# Fitting a nanobody to a charged and greasy globin surface

The site on this Sphingomonadaceae globin mixes charged side chains with nonpolar ones across a stretch of helices and loops. A binder has to cover the greasy parts without stranding the charges, which pay a price for leaving water unless they find new partners.

The target sequence: MSEANARIELMEAILVRAADALGDLGAPVMKQFYAKYPQARASFEAHGLGDPGRLEASMIDSTLYCIMYWLERPMEIRLILADQVPHHCETLHVELDWFRGLVHAMIEVLEATIPPEDEEARALCRFIRTGLDESTDQAAATIRRRN

The starting nanobody: DVQLVESGGGLVQAGGSLRVSCAASGRLIRLSAIGWFRQAPGKEREFVAAIKWFQGSTYYADSVKGRFTISRDSAKNTVYLQMNSLKPEDTAVYYCAAKPLGADGDFDDEDDYDYWGQGTQVTVSS

Here is the predicted structure of the unmutated complex.
């Protein structure tokens, strides 16, 4: 078993543990996100096409996809972010901090379900967050060059 | 690498209730949602209900909202559709389907569902 496969299995185990403990990852992630970025709630209601729950589900799926597949498909995730970050900031008036904030909220919710002594799982969460932050910064730099 | 097997279809009188089940196996952690679609004779297949895999959120077509309840039992890897106040227009083959996790969260477009069961017949007599 390669070390890459072992990290992928660990990420899956983290997600399974969190899902079992919480039953619903979406609600706690959005609650934590809106607590930090209350202006984002009003913005998403205005731009959610009359269905904020559907927009929230889409944002949760996108965030989970980036986290789950960062280890095995990092170039795909970088391309998704390179497309979506400029689009959301320029077209949908989403602040860069809100985009990054969803990833952080998800990682924090996952971390809260990890035993304090499981440093391997905690280190993996930090690794993924760092990678996604760097990729978001790269996508944001593309916006500045275009402008 | 996901398999879905429906069960519980049958004949029921209008106003009655029926529960259909979808037993799921395979790599379920990679799913976005499991849902139910139905197809009446001579009609296009239509969305009925979905439950998000990592979220407890449930979604319903307007025609079944308030009458049908989708739920799951994680210990059994089984998704249920409880159908109450059944009407003859609910008569259809009911299909369980699974959507892989993707960059969007849409749940009612059958083209996004990669895995399908064989279907189970539900017949509502007047």
């Amino acid at each position: 078993m390669s070390e890459a496969n072992a990290r992928i299995e660990l990420m899956e185990a983290i997600l399974v543990r969190a899902a079992d403990a919480l039953g619903d990852l979406g609600a706690p992630v959005m609650k934590q996100f809106y607590a930090k970025y209350p202006q984002a709630r009003a913005s998403f209601e205005a731009h959610g096409l009359g269905d904020p729950g559907r927009l929230e589900a889409s944002m949760i799926d996108s965030t989970l996809y980036c986290i789950m597949y960062w280890l095995e498909r990092p170039m795909e995730i970088r391309l998704i972010l390179a497309d979506q970050v400029p689009h959301h900031c320029e077209t949908l008036h989403v602040e860069l901090d809100w985009f990054r904030g969803l990833v952080h909220a998800m990682i924090e919710v996952l971390e809260a379900t990890i035993p304090p002594e499981d440093e391997e799982a905690r280190a993996l969460c930090r690794f993924i967050r760092t990678g996604l932050d760097e990729s978001t910064d790269q996508a944001a730099a593309t916006i500045r060059r275009r402008n | 690498d996901v398999q879905l097997v429906e069960s519980g279809g049958g004949l029921v009188q209008a106003g009655g209730s029926l529960r259909v089940s979808c037993a799921a196996s395979g790599r379920l952690i990679r799913l976005s949602a499991i849902g139910w679609f139905r197809q009446a004779p001579g009609k296009e297949r239509e969305f009925v209900a979905a439950i998000k895999w990592f979220q407890g959120s449930t979604y319903y077509a307007d025609s079944v909202k308030g009458r049908f309840t989708i739920s799951r039992d994680s210990a059994k890897n089984t998704v249920y559709l409880q159908m109450n106040s059944l009407k003859p227009e609910d008569t259809a083959v009911y299909y369980c389907a699974a959507k892989p996790l993707g960059a969007d969260g849409d749940f009612d477009d059958e083209d996004d569902y990669d895995y399908w069961g064989q279907g189970t017949q539900v017949t509502v007599s007047s």

Every structure and binding outcome here comes from a computer prediction, not a measurement. Numbering runs sequentially along each chain, not by an antibody scheme. Each design mutates the running best, initially the starting nanobody, and is compared with it.

## Serine 57 to tyrosine

The binder's Ser57, in the CDR2 loop, makes no steady contact with the target. With tyrosine there, predicted affinity improves, and this design becomes the running best.

Tyr57 hydrogen-bonds to the target's Asp51 and packs against Gly53, Arg54 and Ala57. A long ring with a polar tip probably reaches surface that serine cannot.

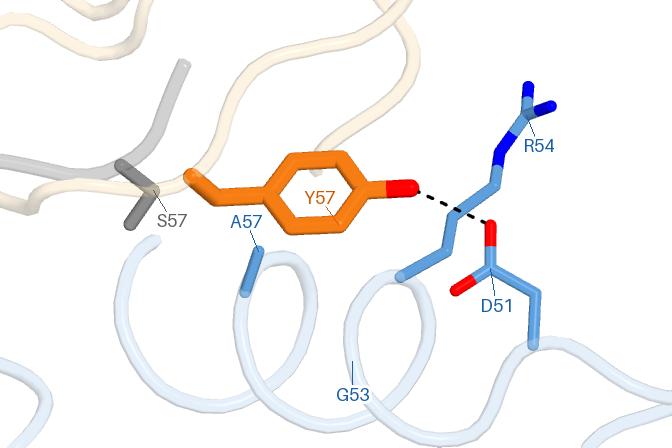
Serine 57 (old side chain, gray) to tyrosine (new, orange), with the target's Asp51, Gly53, Arg54 and Ala57 in blue. The close-ups each come from a single predicted structure, whose polar contacts are dashed; the text counts only contacts that most of the models share.

## Arginine 30 to methionine, glycine 102 to leucine

In CDR1, Arg30 forms salt bridges with the target's Glu12 and Glu72, packs on Met68 and Tyr69, and hydrogen-bonds to Tyr69. Gly102, in CDR3, only grazes the target's Asp61 and Tyr65. Should both mutations be adopted, the target is expected to be held far more weakly.

Met30 keeps only the packing on the target's Tyr69, while Leu102 rests on Tyr65. The lost salt bridges are the likely cost, though the mutations are not separated.

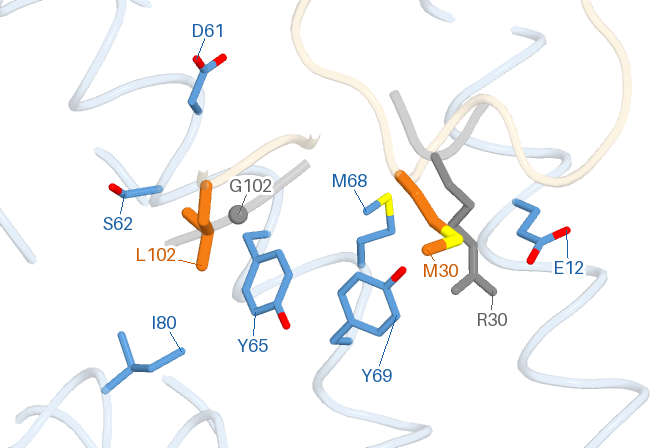
Arginine 30 to methionine and glycine 102 to leucine, with target residues including Glu12, Tyr65 and Tyr69.

## Arginine 30 to leucine, tyrosine 57 to tryptophan

Arg30 bridges the target's two glutamates, and Tyr57 bonds to its Asp51. Against the running best, this variant ranks far lower for predicted binding.

Leu30 touches just the target's Tyr69. Trp57 trades the bond to Asp51 for one to Asp24 and lies on Gly26 and Ala57. Either mutation could hurt, but a second large loss without Arg30 suggests that its charge matters.

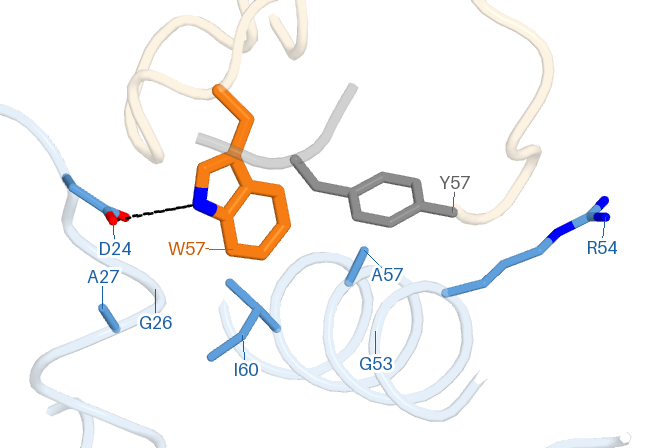
Tyrosine 57 to tryptophan, with target residues including Asp24, Gly26 and Ala57.

## Tyrosine 57 to methionine, tyrosine 59 to lysine

Tyr57 both packs and hydrogen-bonds, whereas its CDR2 neighbour Tyr59 only brushes the target's Asp51 and Arg54. The pair yields a binder modelled to grip less firmly than the running best.

Met57 still packs on the target's Gly53 and Arg54 but loses the bond to Asp51. Lys59 brings a positive charge close to that same arginine, so repulsion may contribute too.

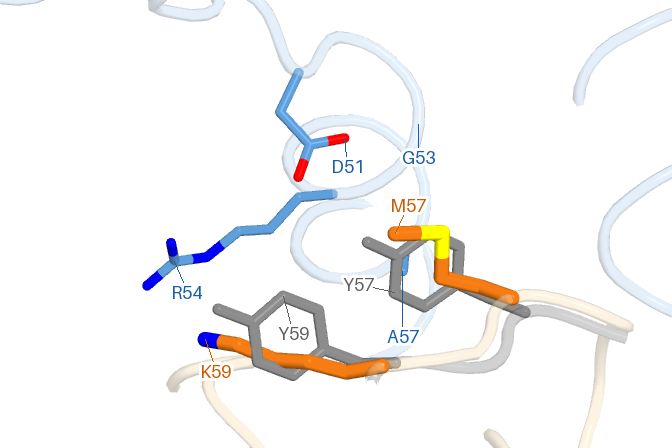
Tyrosine 57 to methionine and tyrosine 59 to lysine, with the target's Asp51, Gly53, Arg54 and Ala57.

## Glutamine 55 to threonine

Gln55, in CDR2, hydrogen-bonds to the target's Asp61 and the backbone of Ala57, and packs on Ala57 and Ile60. Predicted affinity with threonine is essentially unaltered, so glutamine stays.

Thr55 packs on the target's Gly26 and Ile60 without either hydrogen bond. Those bonds may be worth little more than the bonds to water they replace.

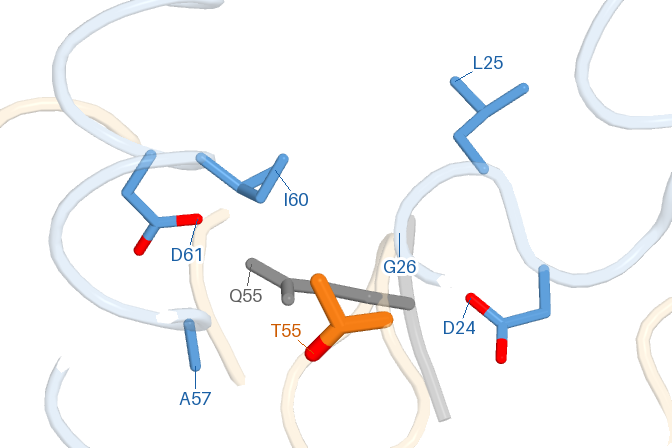
Glutamine 55 to threonine, with target residues including Gly26, Ala57, Ile60 and Asp61.

## Arginine 27 to phenylalanine, leucine 101 to valine

Arg27, in CDR1, forms a salt bridge with the target's Glu12. Leu101, in CDR3, nestles against the target's Asp61, Leu64, Tyr65 and Met68. With both mutations, the predicted hold is far weaker.

Phe27 merely packs on the glutamate, and the shorter Val101 reaches only the target's Tyr65 and Met68. The binder's Ser32 also loses its hydrogen bond to the target's Asp61. Lost charge pairing and poorer filling could both be responsible.

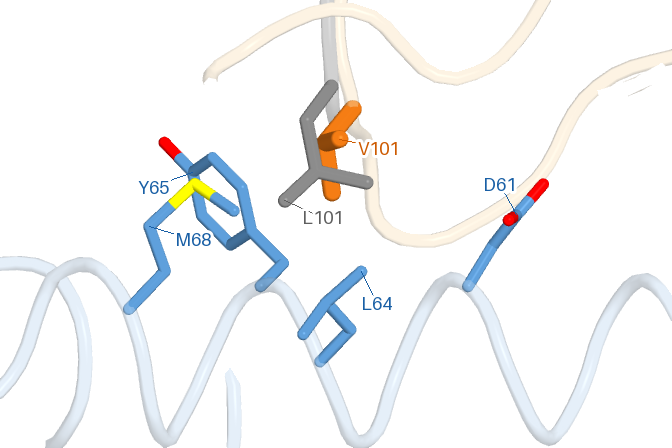
Leucine 101 to valine, with the target's Asp61, Leu64, Tyr65 and Met68.

## Phenylalanine 54 to histidine

Phe54, in CDR2, packs among the target's Ala19, Leu25, Leu64 and Met68, and makes a backbone-to-backbone hydrogen bond with Leu25. The histidine variant ranks far below the running best for computed binding.

His54 makes only glancing contacts, the nanobody shifts, and its Ile29 comes off the target's Glu12, Leu15 and Val16. A smaller, more polar ring seems a poor anchor in such greasy surroundings.

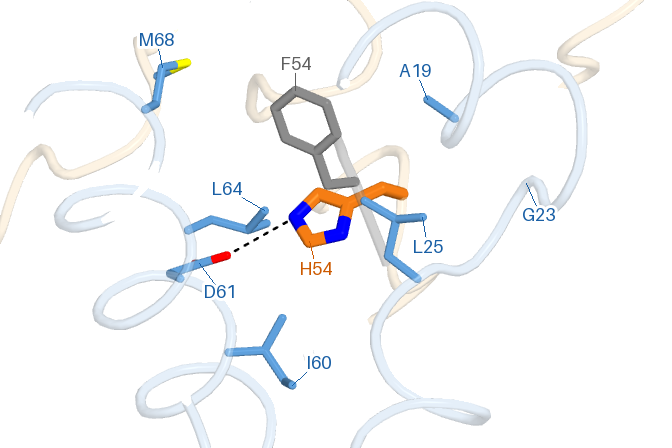
Phenylalanine 54 to histidine, with target residues including Ala19, Leu25, Leu64 and Met68.

## Glutamine 55 to methionine, alanine 103 to methionine

Gln55 bonds to the target's Ala57 and Asp61. Ala103, in CDR3, makes a backbone hydrogen bond to the target's Ser62 and packs on Tyr65 and Ile80. The resulting binder is predicted to grip about as firmly as the running best, which stays in place.

Met55 packs on the target's Gly26, Ala57 and Ile60, and Met103 on Ser62, Tyr65 and Ile80. Extra packing may roughly repay the lost hydrogen bonds.

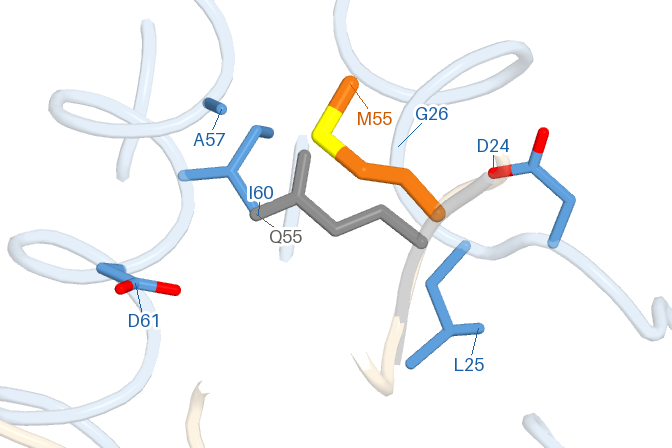
Glutamine 55 to methionine, with target residues including Gly26, Ala57 and Ile60.

## Arginine 27 to glutamate, leucine 101 to phenylalanine

Arg27 pairs with the target's Glu12, while Leu101 sits against its Asp61, Leu64, Tyr65 and Met68. Predicted affinity for this combination is reduced.

Glu27 finds no steady partner, as might be expected of an acid near another acid. Phe101 keeps leucine's neighbours, but the binder loses Ser32's bond to the target's Asp61 and Asp106's salt bridge to the target's Arg54. This design alone cannot apportion the loss.

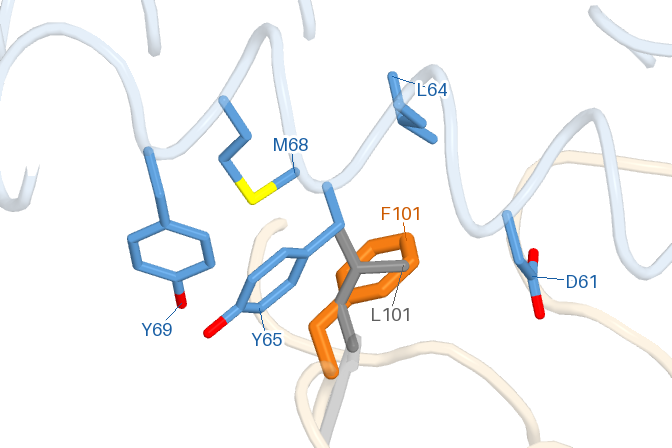
Leucine 101 to phenylalanine, with the target's Asp61, Leu64, Tyr65, Met68 and Tyr69.

## Serine 32 to aspartate

Ser32, in CDR1, hydrogen-bonds to the target's Asp61. Should aspartate take its place, the target is predicted to be held far more weakly.

Asp32 puts a negative charge right beside the target's carboxylate, most likely turning an attraction into a repulsion.

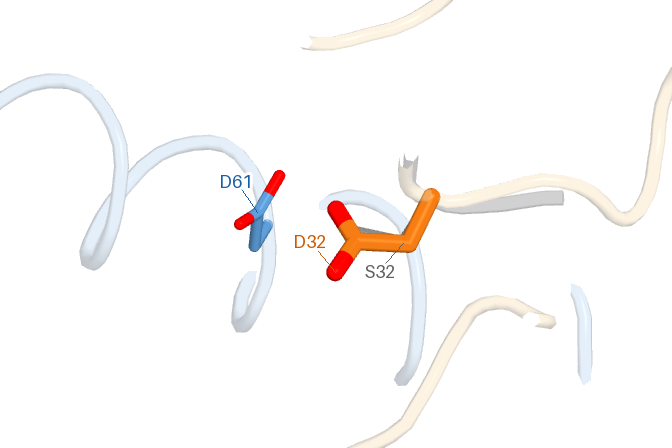
Serine 32 to aspartate, with the target's Asp61.

## Tyrosine 59 to phenylalanine

Tyr59 lies in light contact with the target's Asp51 and Arg54. The phenylalanine variant ranks about level with the running best for predicted binding and is not kept.

Phe59 packs on the target's Arg54, while the binder's Phe107 loses its contact there. The tyrosine hydroxyl appears to add little.

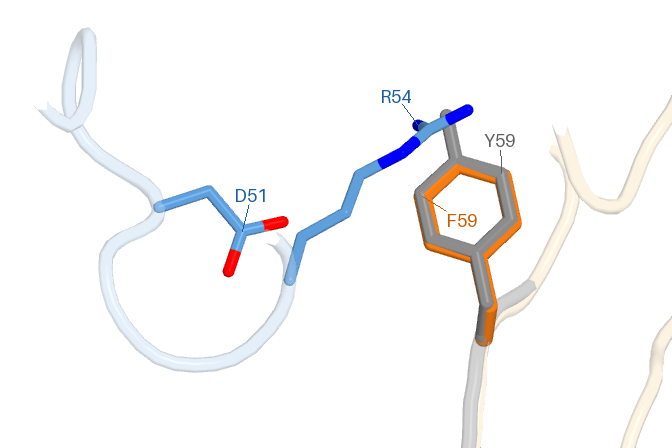
Tyrosine 59 to phenylalanine, with the target's Asp51 and Arg54.

## Leucine 101 to phenylalanine

Here Leu101, which packs on the target's Asp61, Leu64, Tyr65 and Met68, is mutated alone. That yields a binder modelled to grip far less firmly than the running best.

Phe101 touches the same residues, so the contacts do not explain the drop, nor why it was milder alongside the binder's Glu27. A broad, flat ring may simply fit worse than leucine's branches.

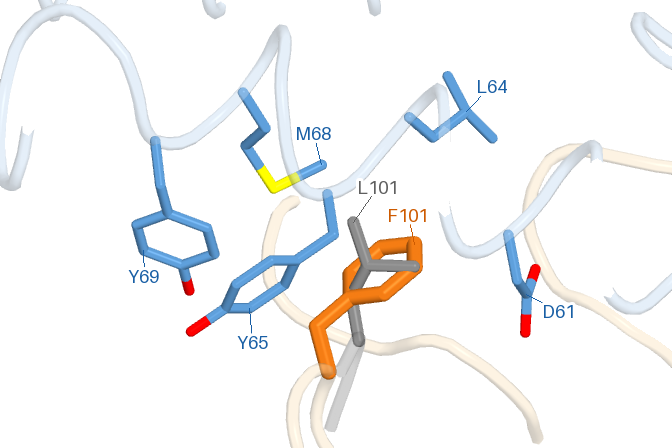
Leucine 101 to phenylalanine, with the target's Asp61, Leu64, Tyr65, Met68 and Tyr69.

## Phenylalanine 54 to aspartate

Phe54 combines a backbone bond to the target's Leu25 with packing in the nonpolar pocket beside it. With aspartate, predicted affinity is severely compromised.

Asp54 keeps the backbone bond but none of the packing, and the binder's Gln55 and Gly56 lose their bonds to the target's Asp61 and Asp24. Together with the histidine result, this suggests that the pocket needs a large hydrophobic side chain.

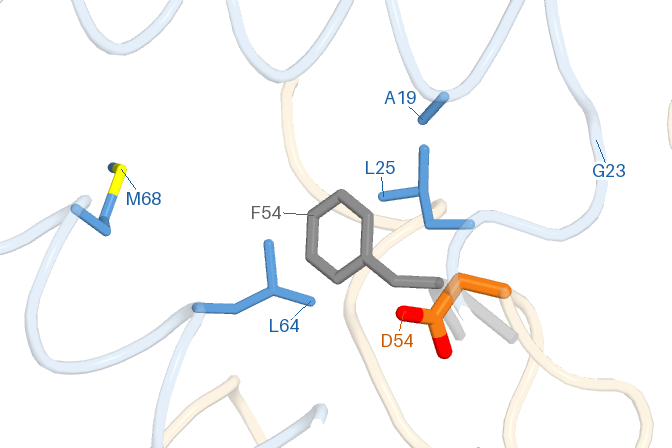
Phenylalanine 54 to aspartate, with target residues including Ala19, Leu25, Leu64 and Met68.

## Lysine 52 to phenylalanine, glycine 102 to phenylalanine

Lys52, in CDR2, packs on the target's Asp61 and forms a salt bridge with it, while Gly102 skims the target's Asp61 and Tyr65. With both mutations, the target is expected to be held about equally tightly, and neither is carried forward.

Phe52 packs on the target's Ala57 and Asp61, perhaps offsetting the lost salt bridge. Phe102 only grazes the target's Ser62 and Tyr65.

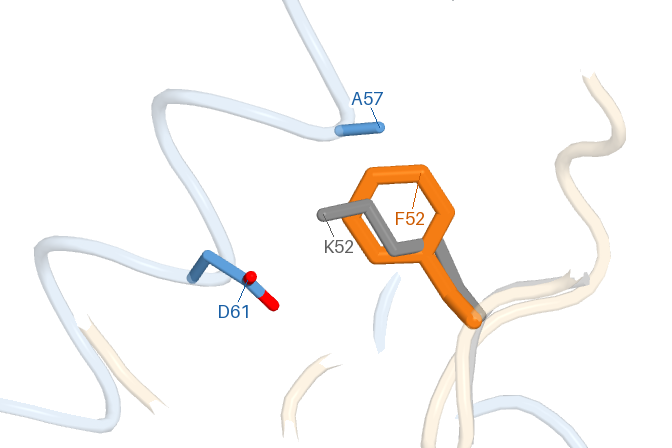
Lysine 52 to phenylalanine, with the target's Ala57 and Asp61.

## Glycine 102 to arginine

Gly102 has only fleeting contact with the target's Asp61 and Tyr65. The arginine variant ranks about equal to the running best for computed binding, so glycine remains.

Arg102 is just as loosely engaged. This position seems to have room for bulk, which further implicates the loss of the binder's Arg30 in the earlier design carrying Leu102.

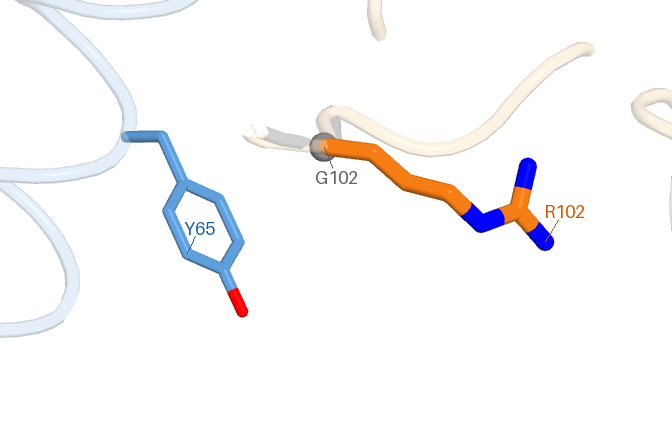
Glycine 102 to arginine, with the target's Tyr65.

## Isoleucine 29 to valine, alanine 103 to proline

Ile29, in CDR1, packs on the target's Glu12, Leu15 and Val16. Ala103 bonds through its backbone to the target's Ser62 and touches Tyr65 and Ile80. The pair yields a binder predicted to grip more firmly, and it becomes the running best.

Val29 keeps isoleucine's contacts, and Pro103 keeps alanine's apart from the target's Ile80. The binder's Phe54 now reaches the target's Leu15, and Arg30 swaps its hydrogen bond from Tyr69 to the backbone of Met68. Valine may let CDR1 settle and proline may stiffen CDR3, but neither can be credited alone.

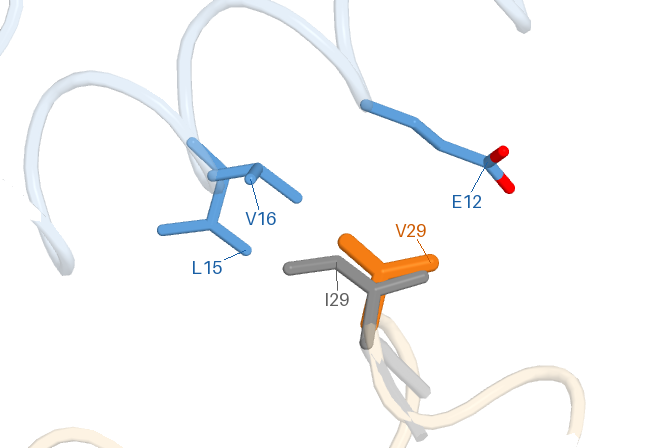
Isoleucine 29 to valine, with the target's Glu12, Leu15 and Val16.

## Arginine 27 to proline, tyrosine 57 to histidine

Arg27 still pairs with the target's Glu12, and Tyr57 bonds to its Asp51 while packing on Gly53, Arg54 and Ala57. Predicted affinity after these mutations is lower, and they are dropped.

Pro27 has no steady contact, and His57 retains only the target's Gly53 and Ala57. Each gives up a polar interaction, so either could explain the decline.

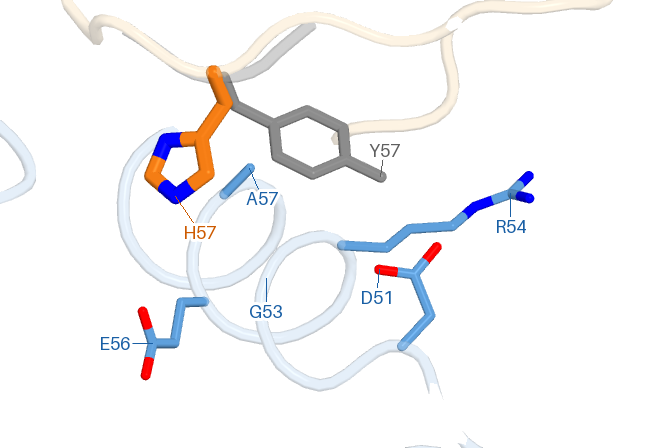
Tyrosine 57 to histidine, with target residues including Asp51, Gly53, Arg54 and Ala57.

## What this target wants

The overall best design carries serine 57 to tyrosine, isoleucine 29 to valine and alanine 103 to proline. It ranks far above the start for predicted binding, with a confidently modelled interface.

Its sequence: DVQLVESGGGLVQAGGSLRVSCAASGRLVRLSAIGWFRQAPGKEREFVAAIKWFQGYTYYADSVKGRFTISRDSAKNTVYLQMNSLKPEDTAVYYCAAKPLGPDGDFDDEDDYDYWGQGTQVTVSS

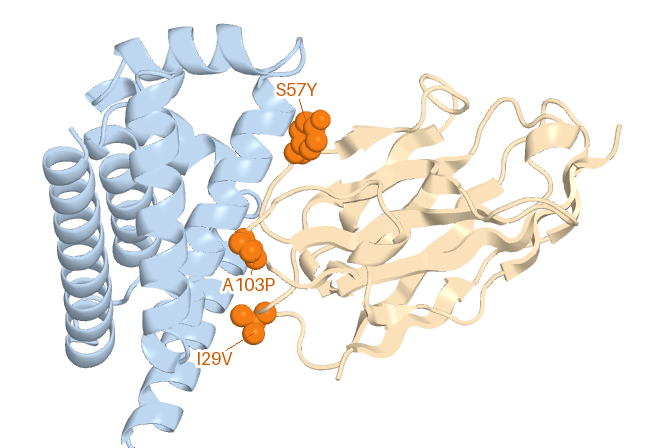
The final complex, with the target pale blue, the binder pale orange and the side chains that differ from the start as orange spheres.

The predictions favor two hydrophobic anchors on the binder: Phe54 in the pocket by the target's Leu25 and Leu64, and Leu101 against its Tyr65 and Met68. Polar replacements fare badly at the first, and a larger ring at the second.

Around them, the predictions favor partners for the target's acids. The binder's Arg27 and Arg30 meet Glu12, with Arg30 also reaching Glu72, although neither was mutated alone. Ser32 offers a neutral hydrogen bond to the target's Asp61, and Tyr57 reaches its Asp51, the only gain traced to a single mutation. Val29 and Pro103 are favored as a pair. The binder's Asp106 and Asp108 pair with the target's Arg54, but remain untested.

Binder positions 55 and 102 look permissive, 59 accepts phenylalanine, and 52 may too. What the predictions disfavor is an acid beside the target's Asp61, a polar group in the greasy pocket and, less certainly, removing the CDR1 arginines or placing a positive charge near the target's Arg54.